A phenylalanine on a loop, touched by both helices of the starting binder, is the landmark of this site. It belongs to a gamma-glutamylcyclotransferase family protein from Parasitiformes, and the sequence used here may be just one domain of that target. The binder is a 73-residue minibinder. Every structure and outcome below is a prediction, with no affinity measurement behind it.

Target sequence: MSLISRAMHRIFVYGTLKSGEPNAHLMVDSTLGKATFVGKAETVRKFPLLIASRFNVPYLLYKPGTGHRIIGEVYDVDDKLLQFLDEFENHPNYYLRQQEDVEFELDKRIEKAWVYMMMNFRDELLQKSLMANYSSKGPHGLQYVESEDTDRVEDLYT

Starting binder: MEGLSLEEQAEVLTAIRKALKKGKKILQKMAKTADEEEREAYYQLVAIFQSRMTSIEAMAIDVELDLEKEAAQ

Each round changes the parent sequence, meaning the best binder so far.

## Round 1

What follows from Thr14Met + Lys21Asn + Arg39Lys + Ala47Arg? In helix 1, Thr14 rests on target Phe55 and Lys21 grazes target Asp151. In helix 2, Arg39 forms a salt bridge with target Asp29, and Ala47 meets target Phe84, Glu87 and Phe88.

The modelled interface deteriorates, and the changes are dropped. Arg47 pairs with target Glu87 but leaves Phe88, while Lys39 loses the bridge. Either loss could contribute.

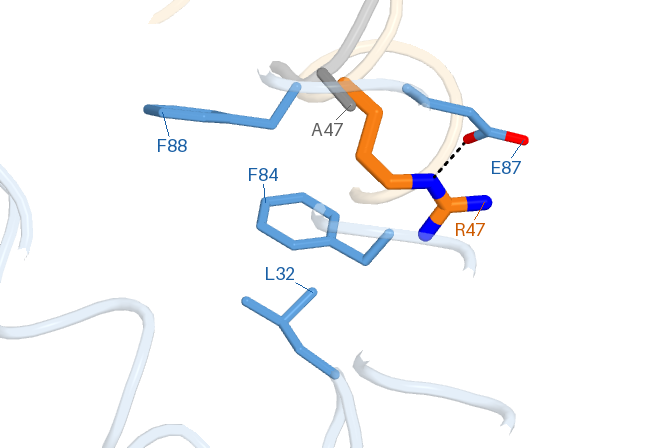
Ala47Arg, with the old side chain gray, the new one orange, and target Phe84, Glu87 and Phe88 blue. The close-ups each come from a single predicted structure, whose polar contacts are dashed; only those that persist from model to model count as bonds in the text.

## Round 2

Binder Arg17 lies against target Phe55, so what does Arg17Tyr do?

The prediction is essentially unchanged, and arginine stays. Tyrosine meets the same ring, suggesting that either side chain can cover it.

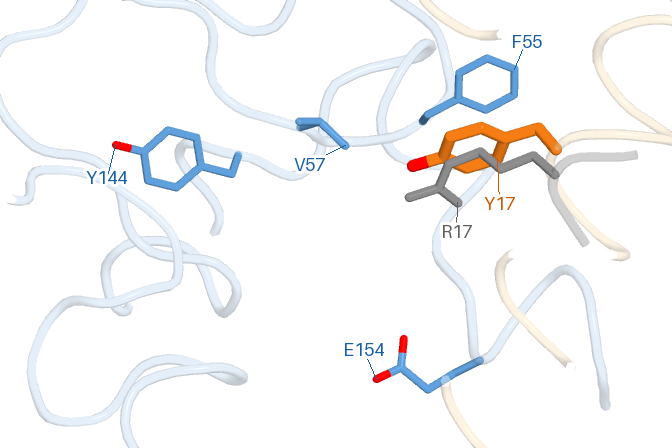
Arg17Tyr beside target Phe55 and Val57.

## Round 3

Does Ala10Ile matter, in helix 1 where alanine only brushes target Arg54?

The modelled interface holds level, so the parent sequence stands. Despite its bulk, isoleucine also makes only glancing contact.

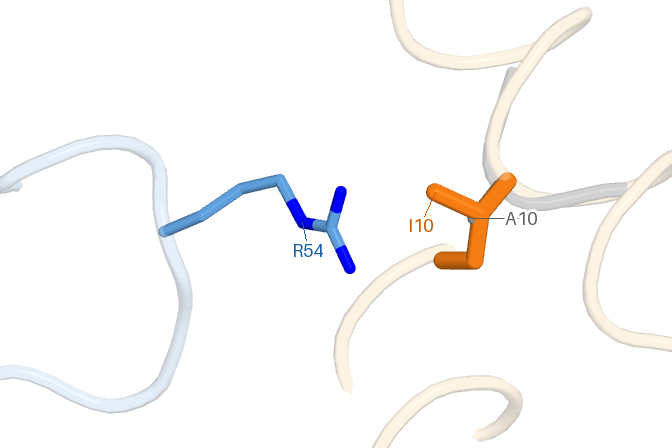
Ala10Ile near target Arg54.

## Round 4

How does Glu40Asp fare, shortening a helix 2 acid that pairs with target Lys80?

It is expected neither to help nor to hurt, and is not kept. Aspartate still reaches Lys80, so either length apparently serves.

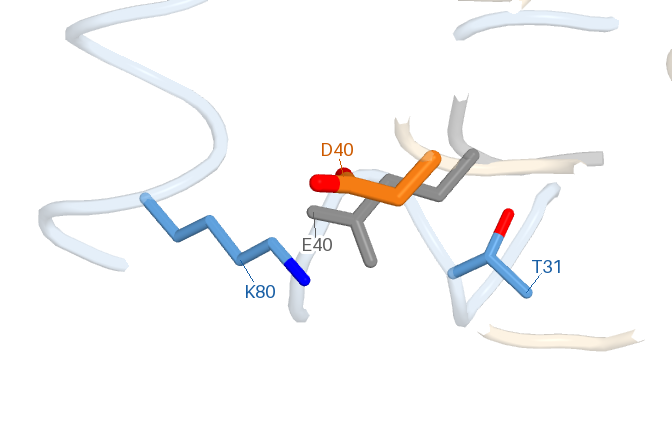
Glu40Asp with target Thr31 and Lys80.

## Round 5

What comes of Arg17Tyr + Gln28Leu + Ala58Asp + Leu65Tyr? Arg17 touches target Phe55, and Gln28 hydrogen-bonds to target His25. Along helix 2, Ala58 meets target Tyr94, and Leu65 lies against target Arg122, Glu124 and Leu125.

The modelled interface deteriorates sharply, and the set is discarded. Leu28 cannot make the hydrogen bond, Tyr65 loses target Leu125, and Asp58 puts a charge against an aromatic ring. Shielding that charge from water may be costly, though no single cause is isolated.

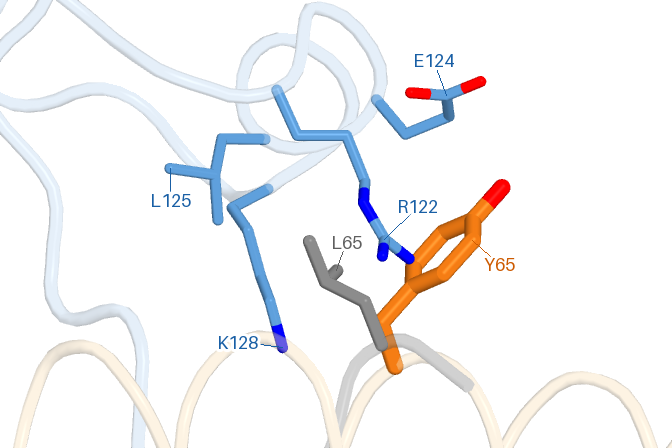
Leu65Tyr among target Arg122, Glu124 and Leu125.

## Round 6

Late in helix 2, Glu64 touches target Ser53 and holds Arg54 by both backbone and charge, while Asp66 pairs with target Arg122. What does Glu64Asp + Asp66Val do?

The prediction hardly moves, and neither change is adopted. Asp64 preserves the glutamate's interactions. Val66 gives up its salt bridge, which therefore looks dispensable.

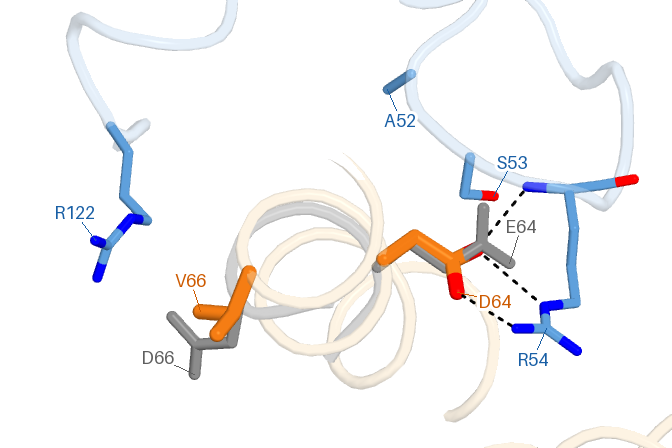
Glu64Asp + Asp66Val with target Ser53, Arg54 and Arg122.

## Round 7

What happens with Tyr43Ile, replacing a helix 2 ring that contacts target His25, Leu26, Asp29 and Leu32?

The modelled interface is about as good as before, and tyrosine remains. Isoleucine meets target Thr31, Leu32 and Phe84, perhaps trading one patch of contact for a comparable one.

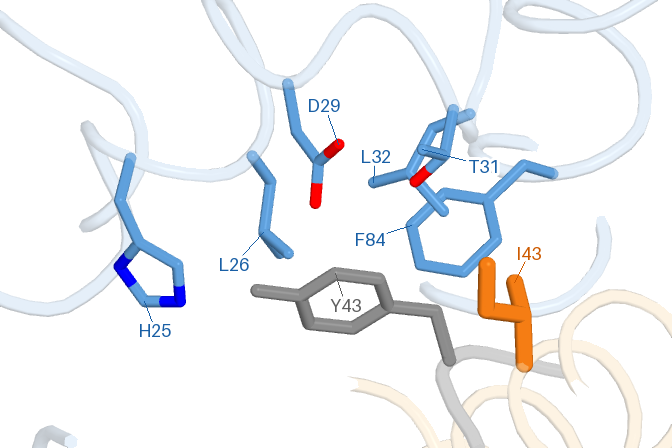
Tyr43Ile amid target His25, Leu26, Asp29, Thr31, Leu32 and Phe84.

## Round 8

Binder Ala47 faces Phe84, Glu87 and Phe88 on a target helix. How does Ala47Leu fare?

The modelled interface improves, and Leu47 enters the parent sequence. It has the same neighbours, but its larger nonpolar side chain probably fills the space beside the rings better. Arginine, tried here among other changes, offered size with a charged tip and lost Phe88.

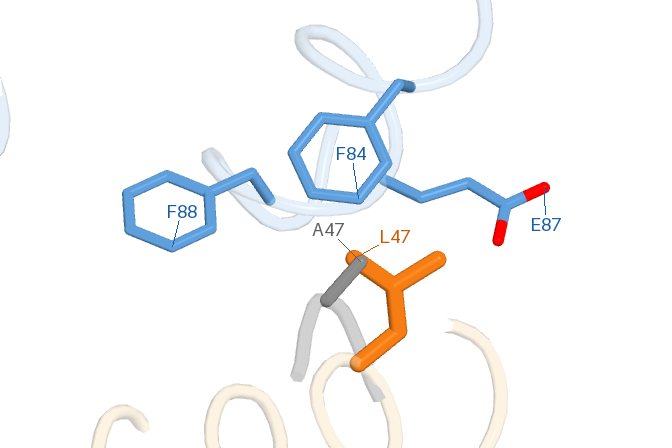
Ala47Leu against target Phe84, Glu87 and Phe88.

## Round 9

What about Lys21Arg + Ala58Phe? In the current model, Lys21 reaches Asp155, Leu156 and Thr158 at the target's C-terminus, and Ala58 touches target Tyr94.

The pair is expected to help and is carried forward. Arg21 forms a salt bridge with target Asp155, while Phe58 nestles among target Tyr59, Tyr94, Tyr95 and Met118. A ring plausibly suits that largely aromatic cluster, but this round cannot divide the credit.

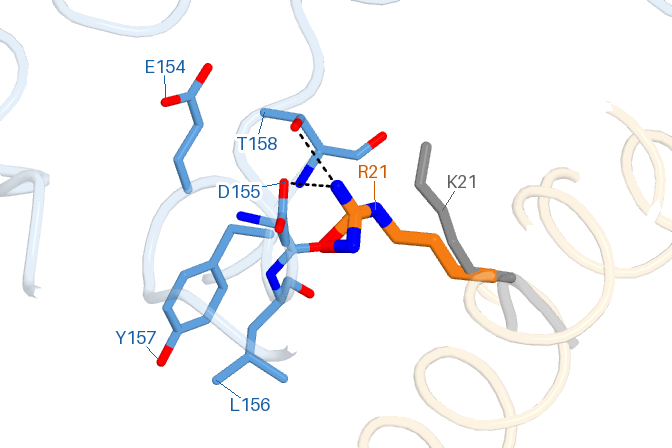
Lys21Arg beside target Asp155, Leu156 and Thr158.

## Round 10

How does the design respond to Glu36His + Tyr43Glu + Phe58Asn + Glu68Trp, all in helix 2? Glu36 skims target Thr31, and Tyr43 contacts target Asp29, Leu32 and Phe84. Phe58 occupies the aromatic cluster, and Glu68 pairs with target Lys128.

These changes are expected to hurt badly, and none survives. The binder shifts position. Asn58 retains only target Tyr94, Glu43 swaps its contacts for a hydrogen bond to target Thr31, and Trp68 trades its bridge for contact with target Gln127. Lost nonpolar packing is a likely cause.

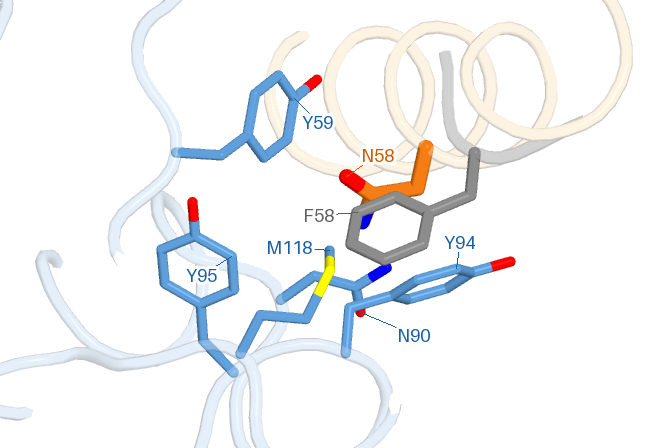
Phe58Asn with target Tyr59, Tyr94, Tyr95 and Met118.

## Round 11

Binder Ser55, midway along helix 2, now only grazes target Tyr94. Does Ser55Ala make a difference?

No appreciable one appears in the prediction, so serine stays. Alanine sits just as lightly on the ring, implying that the hydroxyl adds little here.

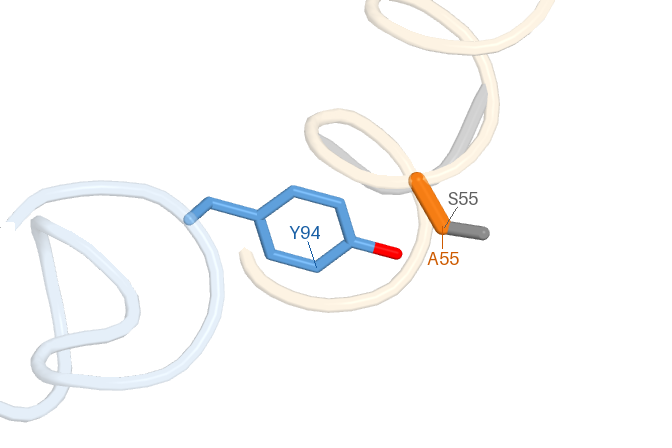
Ser55Ala next to target Tyr94.

## Round 12

Where does Arg17Tyr + Arg21Lys + Thr54Ala + Asp62Glu lead? Arg17 contacts target Phe55 and the Leu156 backbone, and Arg21 holds target Asp155 and Thr158. Thr54 meets target Asn90 and Tyr94, while Asp62 pairs with target Arg122.

The modelled interface deteriorates, leaving the parent sequence in place. Tyr17 and Lys21 largely release the target's C-terminus, and Ala54 loses a hydrogen bond to target Asn90. Glu62 keeps its salt bridge but loses a backbone hydrogen bond. These losses may add up.

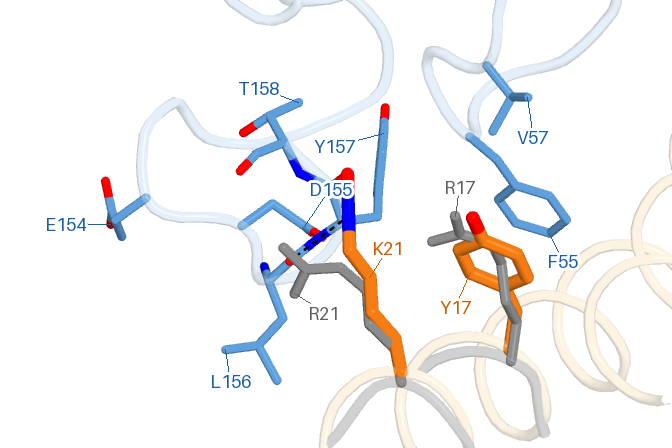
Arg17Tyr + Arg21Lys near target Phe55, Asp155, Leu156 and Thr158.

## Round 13

What of Arg17Val + Arg21Lys, replacing just those arginines that face target Phe55 and the C-terminal stretch?

This combination is expected to hurt and is set aside. Val17 still touches Phe55 but cannot hydrogen-bond to target Leu156, and Lys21 leaves target Asp155 and Thr158. Releasing that stretch at both positions may explain the result.

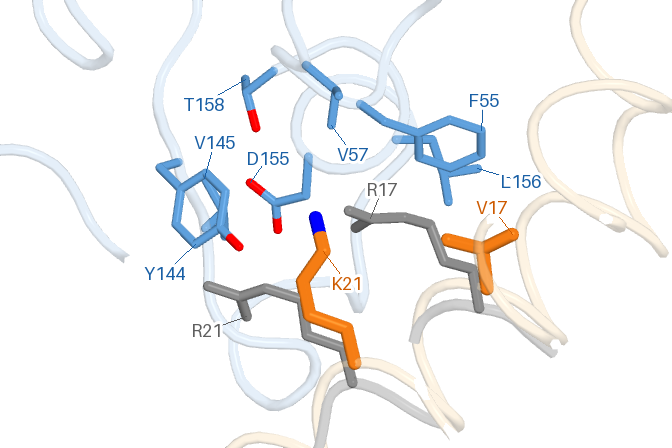
Arg17Val + Arg21Lys with target Phe55, Asp155, Leu156 and Thr158.

## Round 14

And Arg21Lys alone, at the contact with target Asp155 and Thr158?

The modelled interface holds steady, and the parent sequence keeps arginine. Lysine lacks the salt bridge but hydrogen-bonds to both residues. This points to Phe58 as the source of the gain in round 9, and to Val17, alone or together with Lys21, as the trouble in round 13.

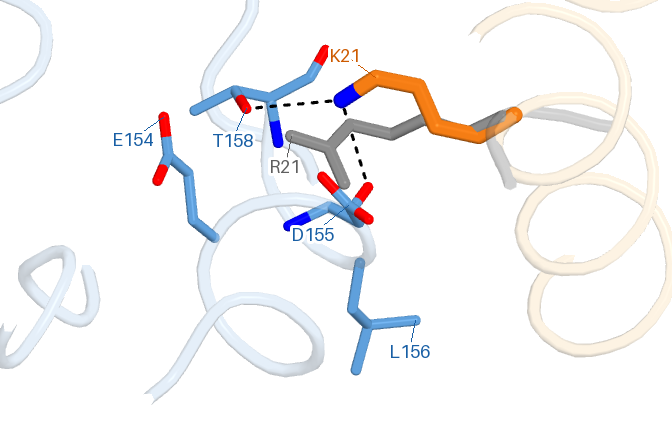
Arg21Lys beside target Asp155 and Thr158.

## Round 15

What results from Arg21Lys + Gln28Asn + Thr54Ile + Leu67Met? Arg21 holds target Asp155 and Thr158, and Gln28 hydrogen-bonds to target His25. Thr54 bonds to target Asn90 and touches Tyr94, while Leu67 has no lasting partner.

The modelled interface improves, and all four changes join the parent sequence. Ile54 spreads across target Glu89, Asn90, Tyr94 and Tyr95, and Asn28 keeps the histidine bond while also resting against that residue. Lys21 retains target Thr158, and Met67 brushes target Arg54. Extra nonpolar surface beside the tyrosines is a plausible reason, although Ile54 is not tested alone.

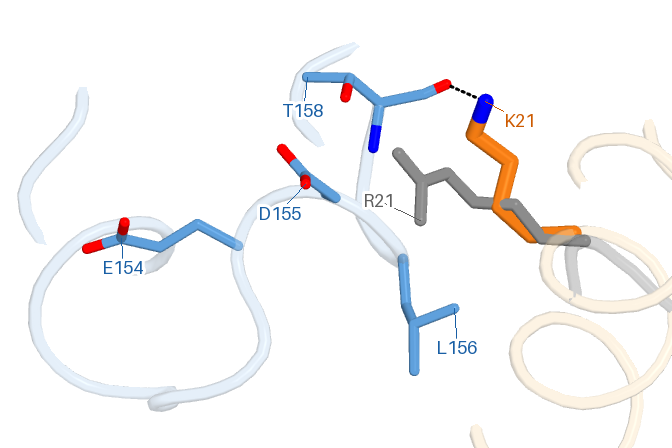
Arg21Lys with target Glu154, Asp155, Leu156 and Thr158.

## Round 16

Binder Ile61 sits among target Ala52, Tyr59 and Leu125, and Glu64 engages target Ser53 and Arg54. What does Ile61Phe + Glu64Tyr bring?

A steep deterioration of the modelled interface rules the pair out. Tyr64 loses both the salt bridge and the backbone hydrogen bond to Arg54. Phe61 exchanges target Leu125 for Met118, and binder Phe58 loses target Tyr59. The missing charge and crowding between rings could both contribute.

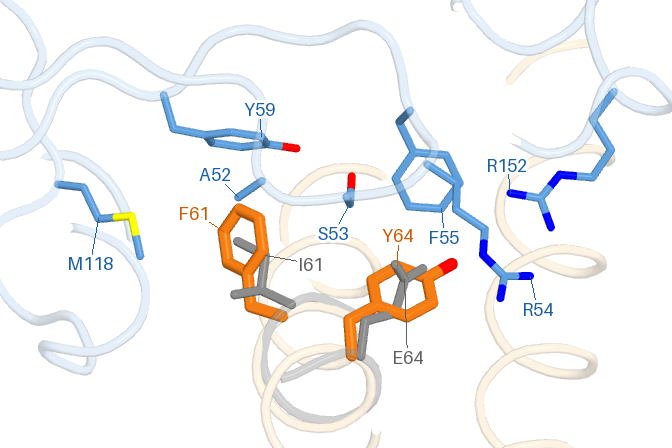
Ile61Phe + Glu64Tyr among target Ala52, Ser53, Arg54, Tyr59 and Met118.

## Round 17

How does Lys21Ser + Glu68Ser turn out, given that Lys21 bonds to the backbone of target Thr158 and Glu68 pairs with target Lys128?

The prediction stays much the same, and the serines are not retained. Ser21 only skims target Val145 and Glu146, and Ser68 has no stable contact. The lost interactions may be worth little because water competes for them.

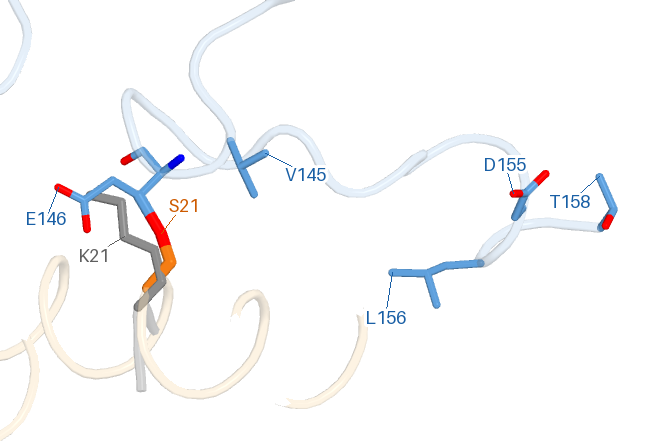
Lys21Ser near target Val145, Glu146 and Thr158.

## Round 18

Does Lys32Glu matter, reversing a helix 1 charge that makes no persistent contact with the target?

Its expected effect is neutral, so lysine remains. Glutamate finds no partner either, which probably explains the indifference.

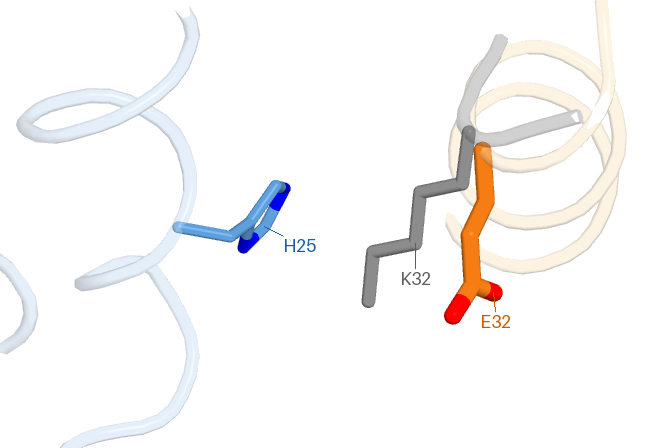
Lys32Glu with target His25.

## What the target wants

The best design comes from round 15 and carries Gln28Asn + Ala47Leu + Thr54Ile + Ala58Phe + Leu67Met. Its interface is predicted with confidence and is far better in the model than the starting one.

Final binder: MEGLSLEEQAEVLTAIRKALKKGKKILNKMAKTADEEEREAYYQLVLIFQSRMISIEFMAIDVELDMEKEAAQ

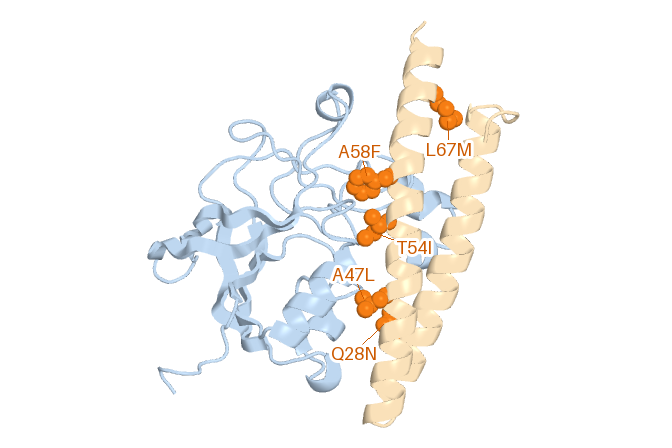
The final complex, with the target pale blue, the binder pale orange and side chains that differ from the start as orange spheres.

The predictions favor a nonpolar face along binder helix 2. The clearest evidence supports leucine at 47, against target Phe84 and Phe88, and phenylalanine at 58, among target Tyr59, Tyr94, Tyr95 and Met118. Isoleucines at 54 and 61 and leucine at 65 extend that face, though their support comes from grouped changes.

Around it, the favored design places an acid at 64 for target Arg54, aspartate at 62 for target Arg122, and an amide at 28 for target His25. Binder Arg17 covers target Phe55, and tyrosine serves equally in the starting design. Position 43 accepts tyrosine or isoleucine, while 10, 21, 32, 40, 55, 66 and 68 each tolerate some change.

The predictions disfavor combinations that put charged or small polar side chains at 43, 47 or 58, remove the arginines at 17 and 21 together, or bring rings to both 61 and 64. They favor nonpolar bulk sized to the target's aromatic patches, with the neighbouring polar partners preserved.